Mutating a nanobody against a blue copper domain

The starting design was a 116-residue nanobody, modelled against a blue (type 1) copper domain-containing protein from Nitrososphaerota. All structures and outcomes here were predicted by computer, and none was measured. Residues are numbered sequentially along each chain, not by an antibody scheme.

Target sequence: MKQTIKENTVDIVGIESPFFSPNIINVLPRQTITFDNIDGNQHTITSVKAGTIEPDGKFDSKLLAPGKKFEITLNEKGTYEYFCAVHPPMRGKIIIS

Starting nanobody: QVQLQESGGGLVQAGGSLRLSCAASGNISSILSRGWYRQAPGKEREFVAGIYRTNTFYADSVKGRFTISRDNAKNTVYLQMNSLKPEDTAVYYCAAYDGDAPRYYWGQGTQVTVSS

The nanobody sat mainly on target loops, particularly the stretch from A85 to P89. In CDR1, L32 lay against target L63, and S33 hydrogen-bonded to the backbone of target V86. In CDR2, Y52 met target N41, V86 and H87, N55 met target I15, and F57 covered target H87, P88 and P89. In CDR3, Y97 rested on target A85 and V86, P102 on target K62, and Y104 on target A85. Framework residues Y37, E44 and F47 reached target I53, T52 and the P88–P89 pair, respectively. Each mutant was made from the best design so far, called the template, and compared with it.

The S33R/R34M/Y104F mutant showed greatly reduced predicted binding. It could not be placed reliably on the target. The mutations removed the hydroxyls of S33 and Y104, residues that had hydrogen-bonded to the backbone of target V86 and A85, whereas R34 had no steady partner. No single mutation could be blamed.

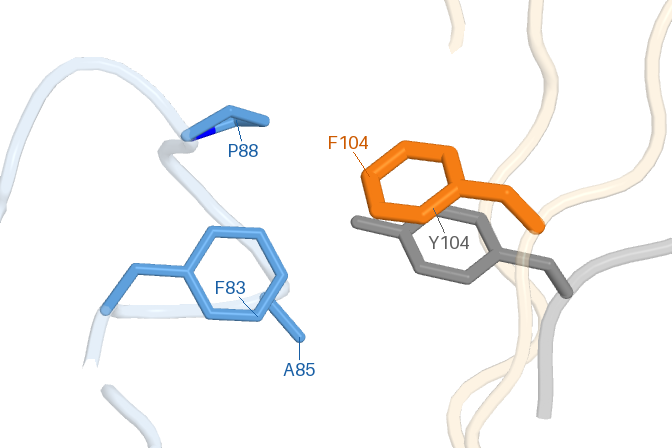
Y104F is shown near target F83, A85 and P88, with the old side chain gray, the new one orange and target residues blue. These views use one predicted model apiece and draw its polar contacts as dashes; a bond that most other predictions lack is treated as absent in the text.

In silico, the affinity of D100S was on par with the template's. Neither aspartate nor serine at this CDR3 position touched the target consistently, which probably explains why the charge mattered little. Binder F57 lost its contact with target P88, and the template was retained.

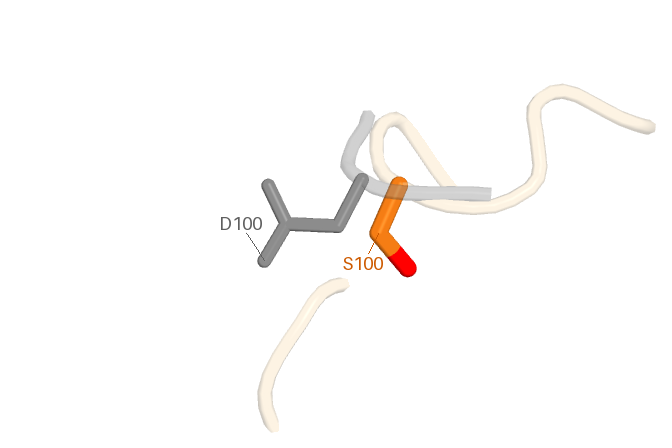
D100S is shown with no target residue close enough to be drawn.

For G99F, the predicted outcome was a gain of affinity. The glycine in CDR3 had only grazed target L63, but phenylalanine packed against target T44, L63 and V86, and its backbone hydrogen-bonded to target K62. The ring probably helped by covering a largely nonpolar patch that glycine could not fill. The pose also shifted: binder Y52 reached target L63, the D100 backbone bonded to target K62, and P102 met target P55, while L32 and Y104 stopped packing on target L63 and A85, respectively. This mutant became the template.

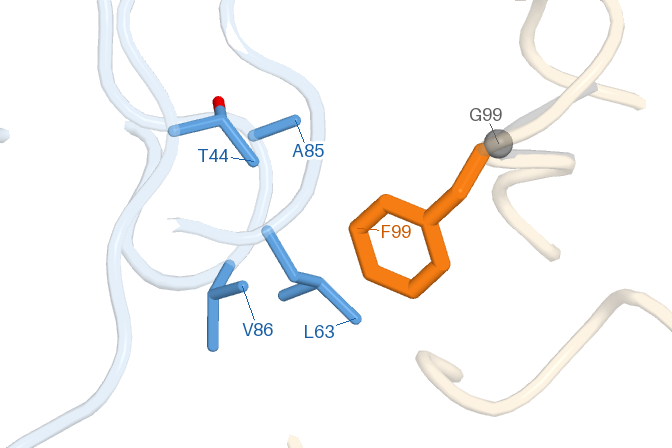
G99F is shown with target T44, L63, A85 and V86, with the old binder laid onto the new pose.

The F57L/F99Y/P102E mutant was predicted to bind far more weakly, and no dependable pose emerged. It took away the ring lying on target I15, H87 and P89, added a hydroxyl to the ring on target L63 and V86, and put a charge in place of the proline on target P55. Any of these could have disturbed nonpolar packing.

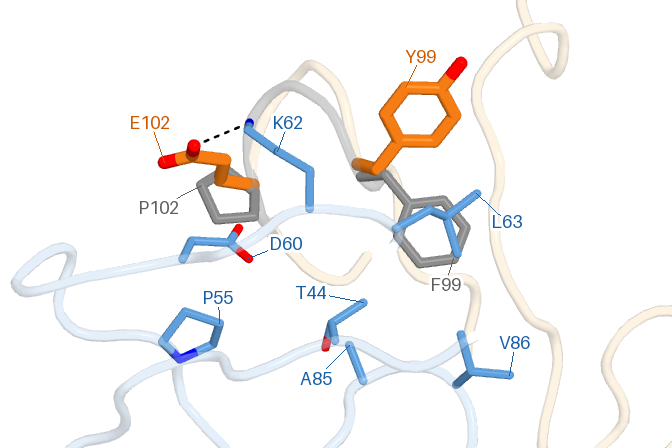
F99Y and P102E are shown with target T44, P55, D60, K62, L63, A85 and V86.

The computed affinity of F57I/Y97L/Y104K fell far below the template's, again without a settled pose. In the template, F57 covered target I15, H87 and P89, Y97 lay on target P55 and A85, and Y104 lay on target I53 and F83. Losing all these rings at once may have stripped too much packing surface.

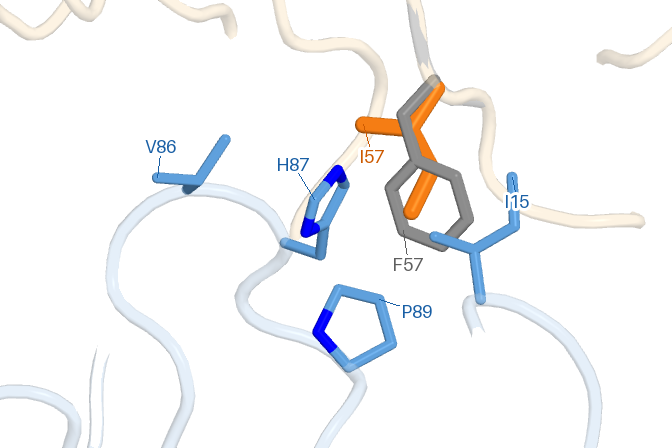
F57I is shown with target I15, V86, H87 and P89, with the mutant laid onto the template's pose.

For S33V/N55Y/A101Y, the prediction was a loss of affinity. Valine packed on target V86, where serine had only brushed target A85, but the tyrosines added little. Y55 skimmed target N41 as asparagine had, and Y101 lost alanine's faint contact with target K62. The backbone hydrogen bond from binder D100 to target K62 also disappeared, which may have contributed.

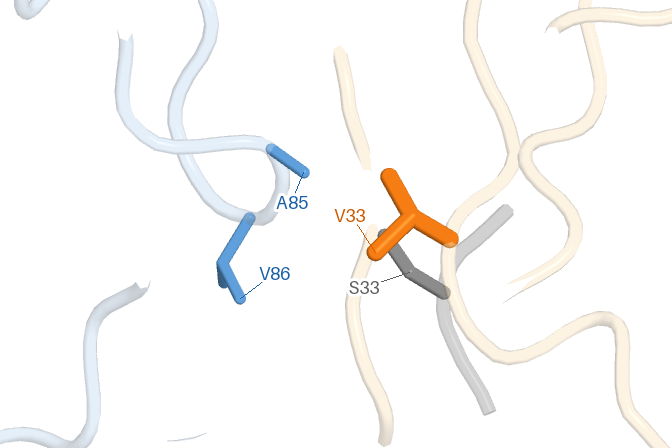
S33V is shown with target A85 and V86.

The S33N mutant showed improved binding in the prediction. In place of serine's glancing contact, asparagine hydrogen-bonded to the backbone of target A85. Its longer side chain, ending in an amide, apparently reached a polar group that serine missed in this pose. S33N joined G99F in the template.

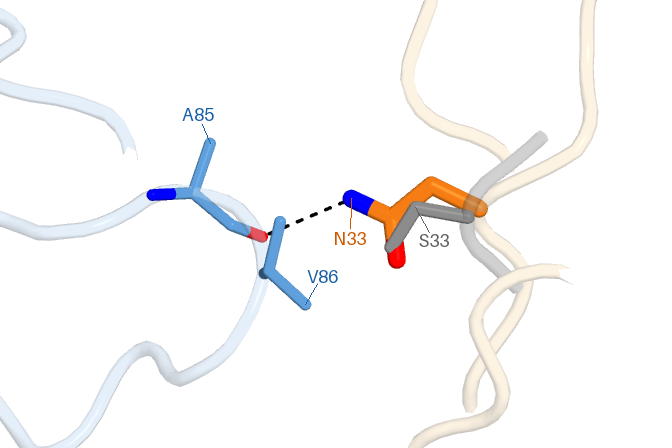
S33N is shown with target A85 and V86.

In silico, Y52F matched the template's affinity. The CDR2 ring stayed on target L63 and V86 and also touched target Q42, to which binder R53 now formed a hydrogen bond. The hydroxyl therefore seemed dispensable, although the new contacts brought no evident gain. The mutation was not carried into the next mutant.

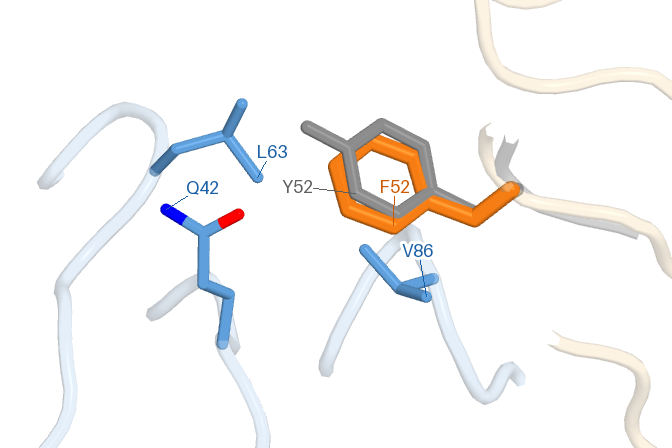
Y52F is shown with target Q42, L63 and V86.

For N33E/R34M/F99G, a large loss of affinity was predicted, with no reliable placement on the target. R34 had no regular contact to lose, but the other mutations undid both earlier gains. The ring on target T44, L63 and V86 was gone, and a carboxylate replaced the amide beside the backbone of target A85. Their separate costs were unknown.

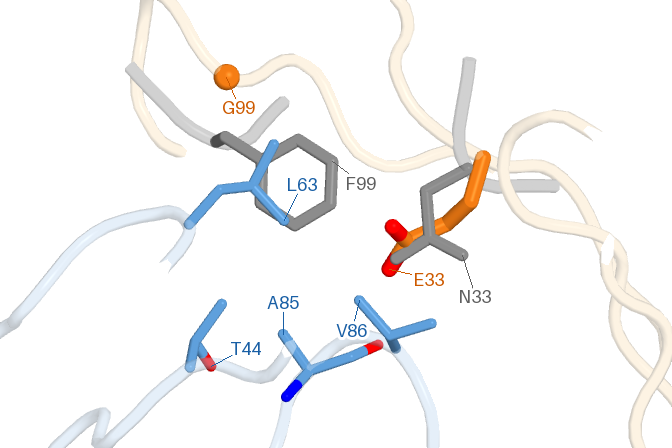
F99G and N33E are shown with target T44, L63, A85 and V86, with the mutant laid onto the template's pose.

The F99L mutant showed much weaker modelled binding. Leucine kept the backbone hydrogen bond to target K62 and packed on target K62 and L63, but no longer reached target T44 or V86. Binder L32 and N33 picked up contacts with target V86, and L32 with target L63, while Y52 left target L63 and F57 left target I15 and P89. Hydrophobicity alone evidently could not replace the broad, flat ring.

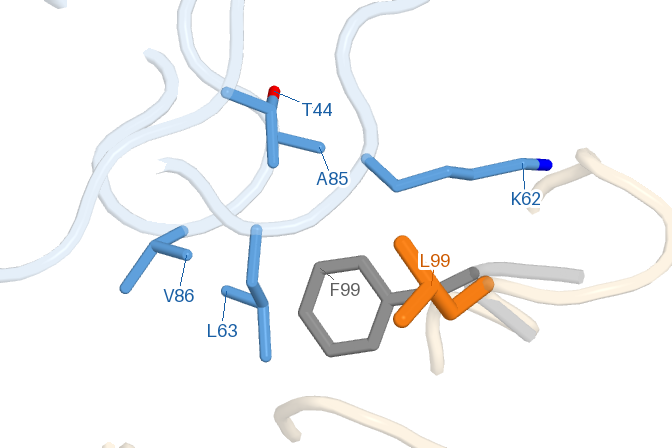
F99L is shown with target T44, K62, L63, A85 and V86.

The computed affinity of Y97R declined sharply from the template's, and its pose was uncertain. Tyrosine had packed on target P55 and A85. A flexible, charged arginine was probably a poor match for these small nonpolar residues, even with the acidic target D60 nearby.

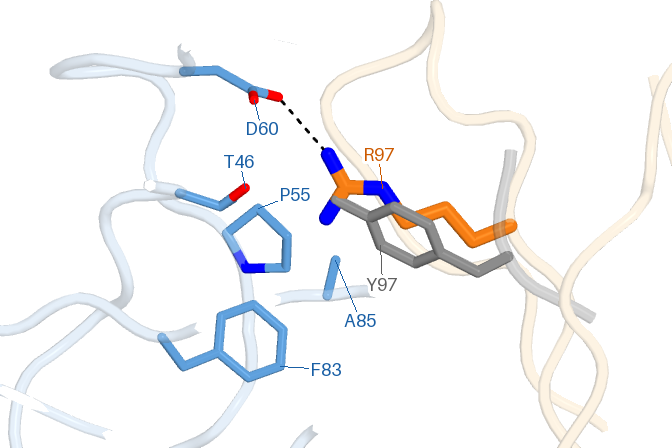
Y97R is shown with target T46, P55, D60, F83 and A85.

For F99I, the predicted outcome was a loss of affinity. Isoleucine packed on target K62 and kept the backbone hydrogen bond to it, but gave up target T44, L63 and V86. Binder L32 gained target L63, F57 traded target I15 and P89 for V86, and D100 lost its bond to target K62. This again suggested that the patch needed a ring, although the contacts did not explain why isoleucine cost less than leucine.

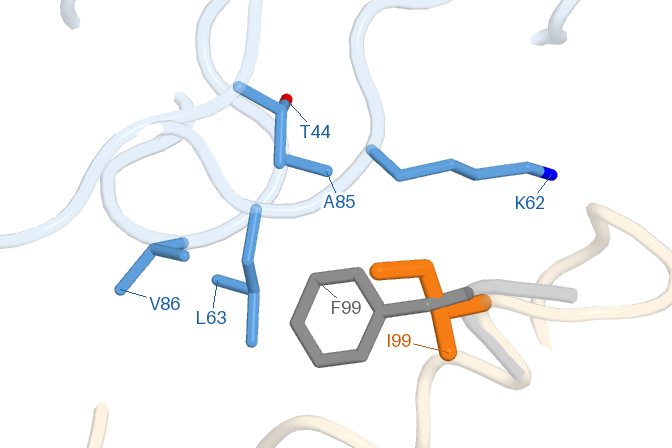
F99I is shown with target T44, K62, L63, A85 and V86.

The Y104R mutant was predicted to bind much less well and found no convincing pose. The tyrosine had lain against target I53 and F83, both hydrophobic. Arginine presumably brought a charge to a surface that offered it no partner.

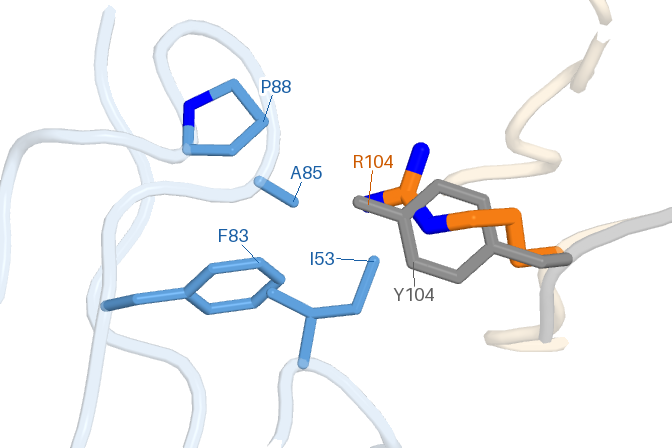
Y104R is shown with target I53, F83, A85 and P88.

In silico, the affinity of T54G/Y97L/P102A dropped far below the template's, and the complex could not be modelled with confidence. Binder T54 had no steady contact, but Y97 and P102 had both packed on target P55, and Y97 on target A85 too. Smaller side chains may have uncovered that surface, and adding glycine while removing proline may have loosened the loops.

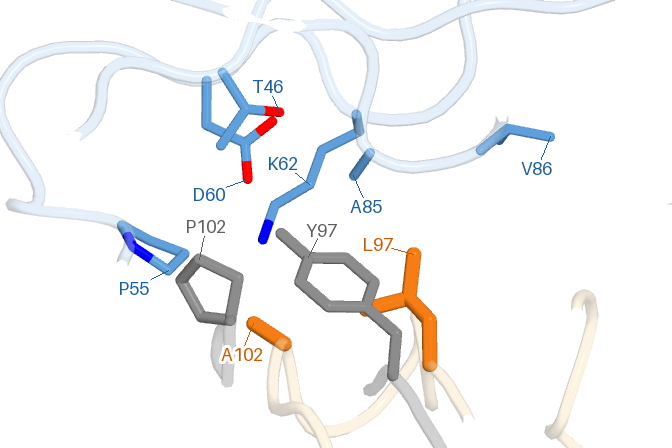
Y97L and P102A are shown with target T46, P55, D60, K62, A85 and V86.

For N33I/Y52L/P102F, the prediction was a steep loss of affinity. I33 packed on target A85 and V86 but lacked asparagine's hydrogen bond, L52 stayed on target L63 and V86, and F102 met target D60 instead of P55. Binder Y97 gained a hydrogen bond to target D60, and D100 a salt bridge to target K62. However, F99 exchanged target V86 for packing on K62, and both F99 and D100 lost their backbone bonds to that lysine. The new contacts apparently did not make up for the old.

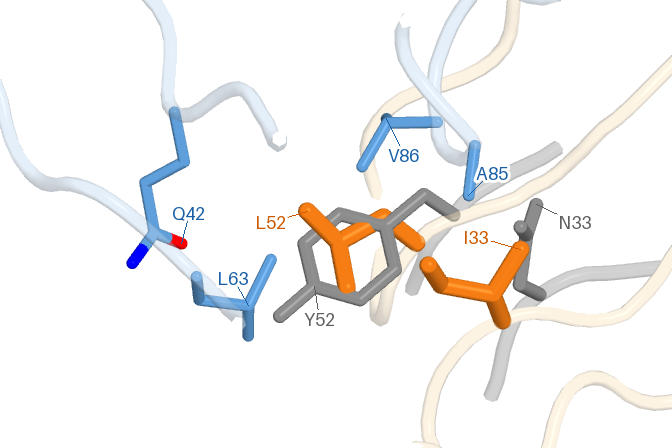
Y52L and N33I are shown with target Q42, L63, A85 and V86.

The Y52F/R103K/Y104F mutant showed improved predicted binding. F52 remained on target L63 and V86, and binder R53 again hydrogen-bonded to target Q42. K103 grazed target P55, where arginine had no steady contact, and F104 kept tyrosine's place on target I53 and F83, a surface that may suit a less polar ring. Because Y52F alone had been neutral, the gain probably involved the CDR3 mutations or the combination. All three entered the template.

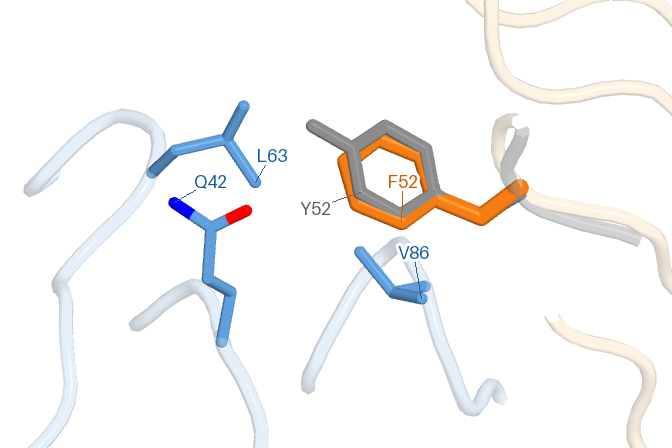
Y52F is shown with target Q42, L63 and V86.

The modelled affinity of Y97I/D100E/F104I declined relative to the template. I97 packed on target F83 as well as A85, E100 kept the backbone bond to target K62, and I104 stayed on target I53 but traded F83 for E54. Binder N33, F99 and P102 gained contacts with target V86, A85 and T46, respectively, while F47 lost target P88 and F57 lost target P89. Replacing the rings may have eased the binder off those prolines, but no mutation was tested alone.

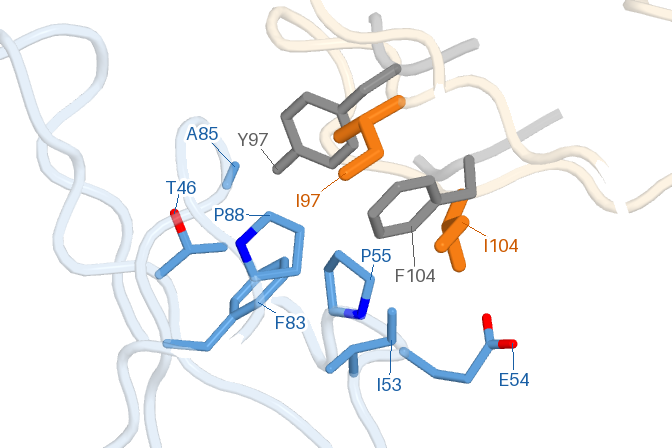
Y97I and F104I are shown with target T46, I53, E54, P55, F83, A85 and P88.

The best design was therefore S33N/Y52F/G99F/R103K/Y104F, which had a confidently modelled interface and was predicted to bind far better than the starting nanobody.

Final nanobody: QVQLQESGGGLVQAGGSLRLSCAASGNISSILNRGWYRQAPGKEREFVAGIFRTNTFYADSVKGRFTISRDNAKNTVYLQMNSLKPEDTAVYYCAAYDFDAPKFYWGQGTQVTVSS

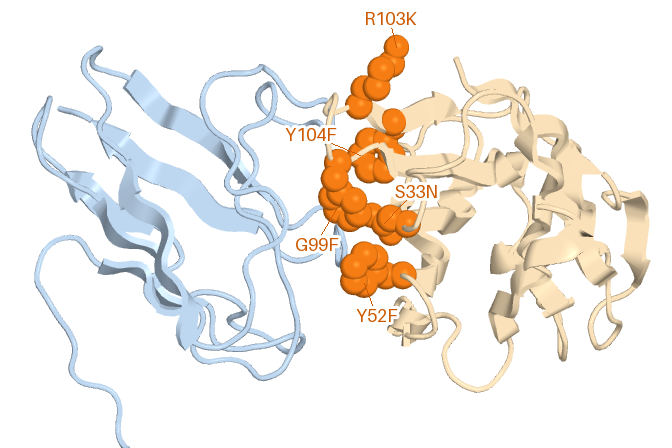
The whole final complex is shown with the target pale blue, the binder pale orange and the side chains that differ from the start as orange spheres.

For this target, the predictions favored aromatic rings on its nonpolar patches. The clearest case was binder F99 on target T44, L63 and V86, where glycine, leucine and isoleucine all did less well. Position 52 accepted tyrosine or phenylalanine against target L63 and V86. The best design also had Y97 on target A85 and F104 on target I53 and F83, supported by Y37 and W106 on target I53. Binder F47 and F57 covered the target's H87–P89 stretch, and P102 lay on target P55, although none of these three was tested alone.

The favored polar contacts were an asparagine at binder position 33 bonding to the backbone of target A85, and backbone bonds from binder positions 99 and 100 to target K62. The bond from binder R53 to target Q42 showed no benefit by itself. The predictions argued against arginine at positions 97 and 104, and against aliphatic substitutes for F99. Aliphatic replacements for the other rings, tried only in combination, also accompanied losses, even when new contacts appeared.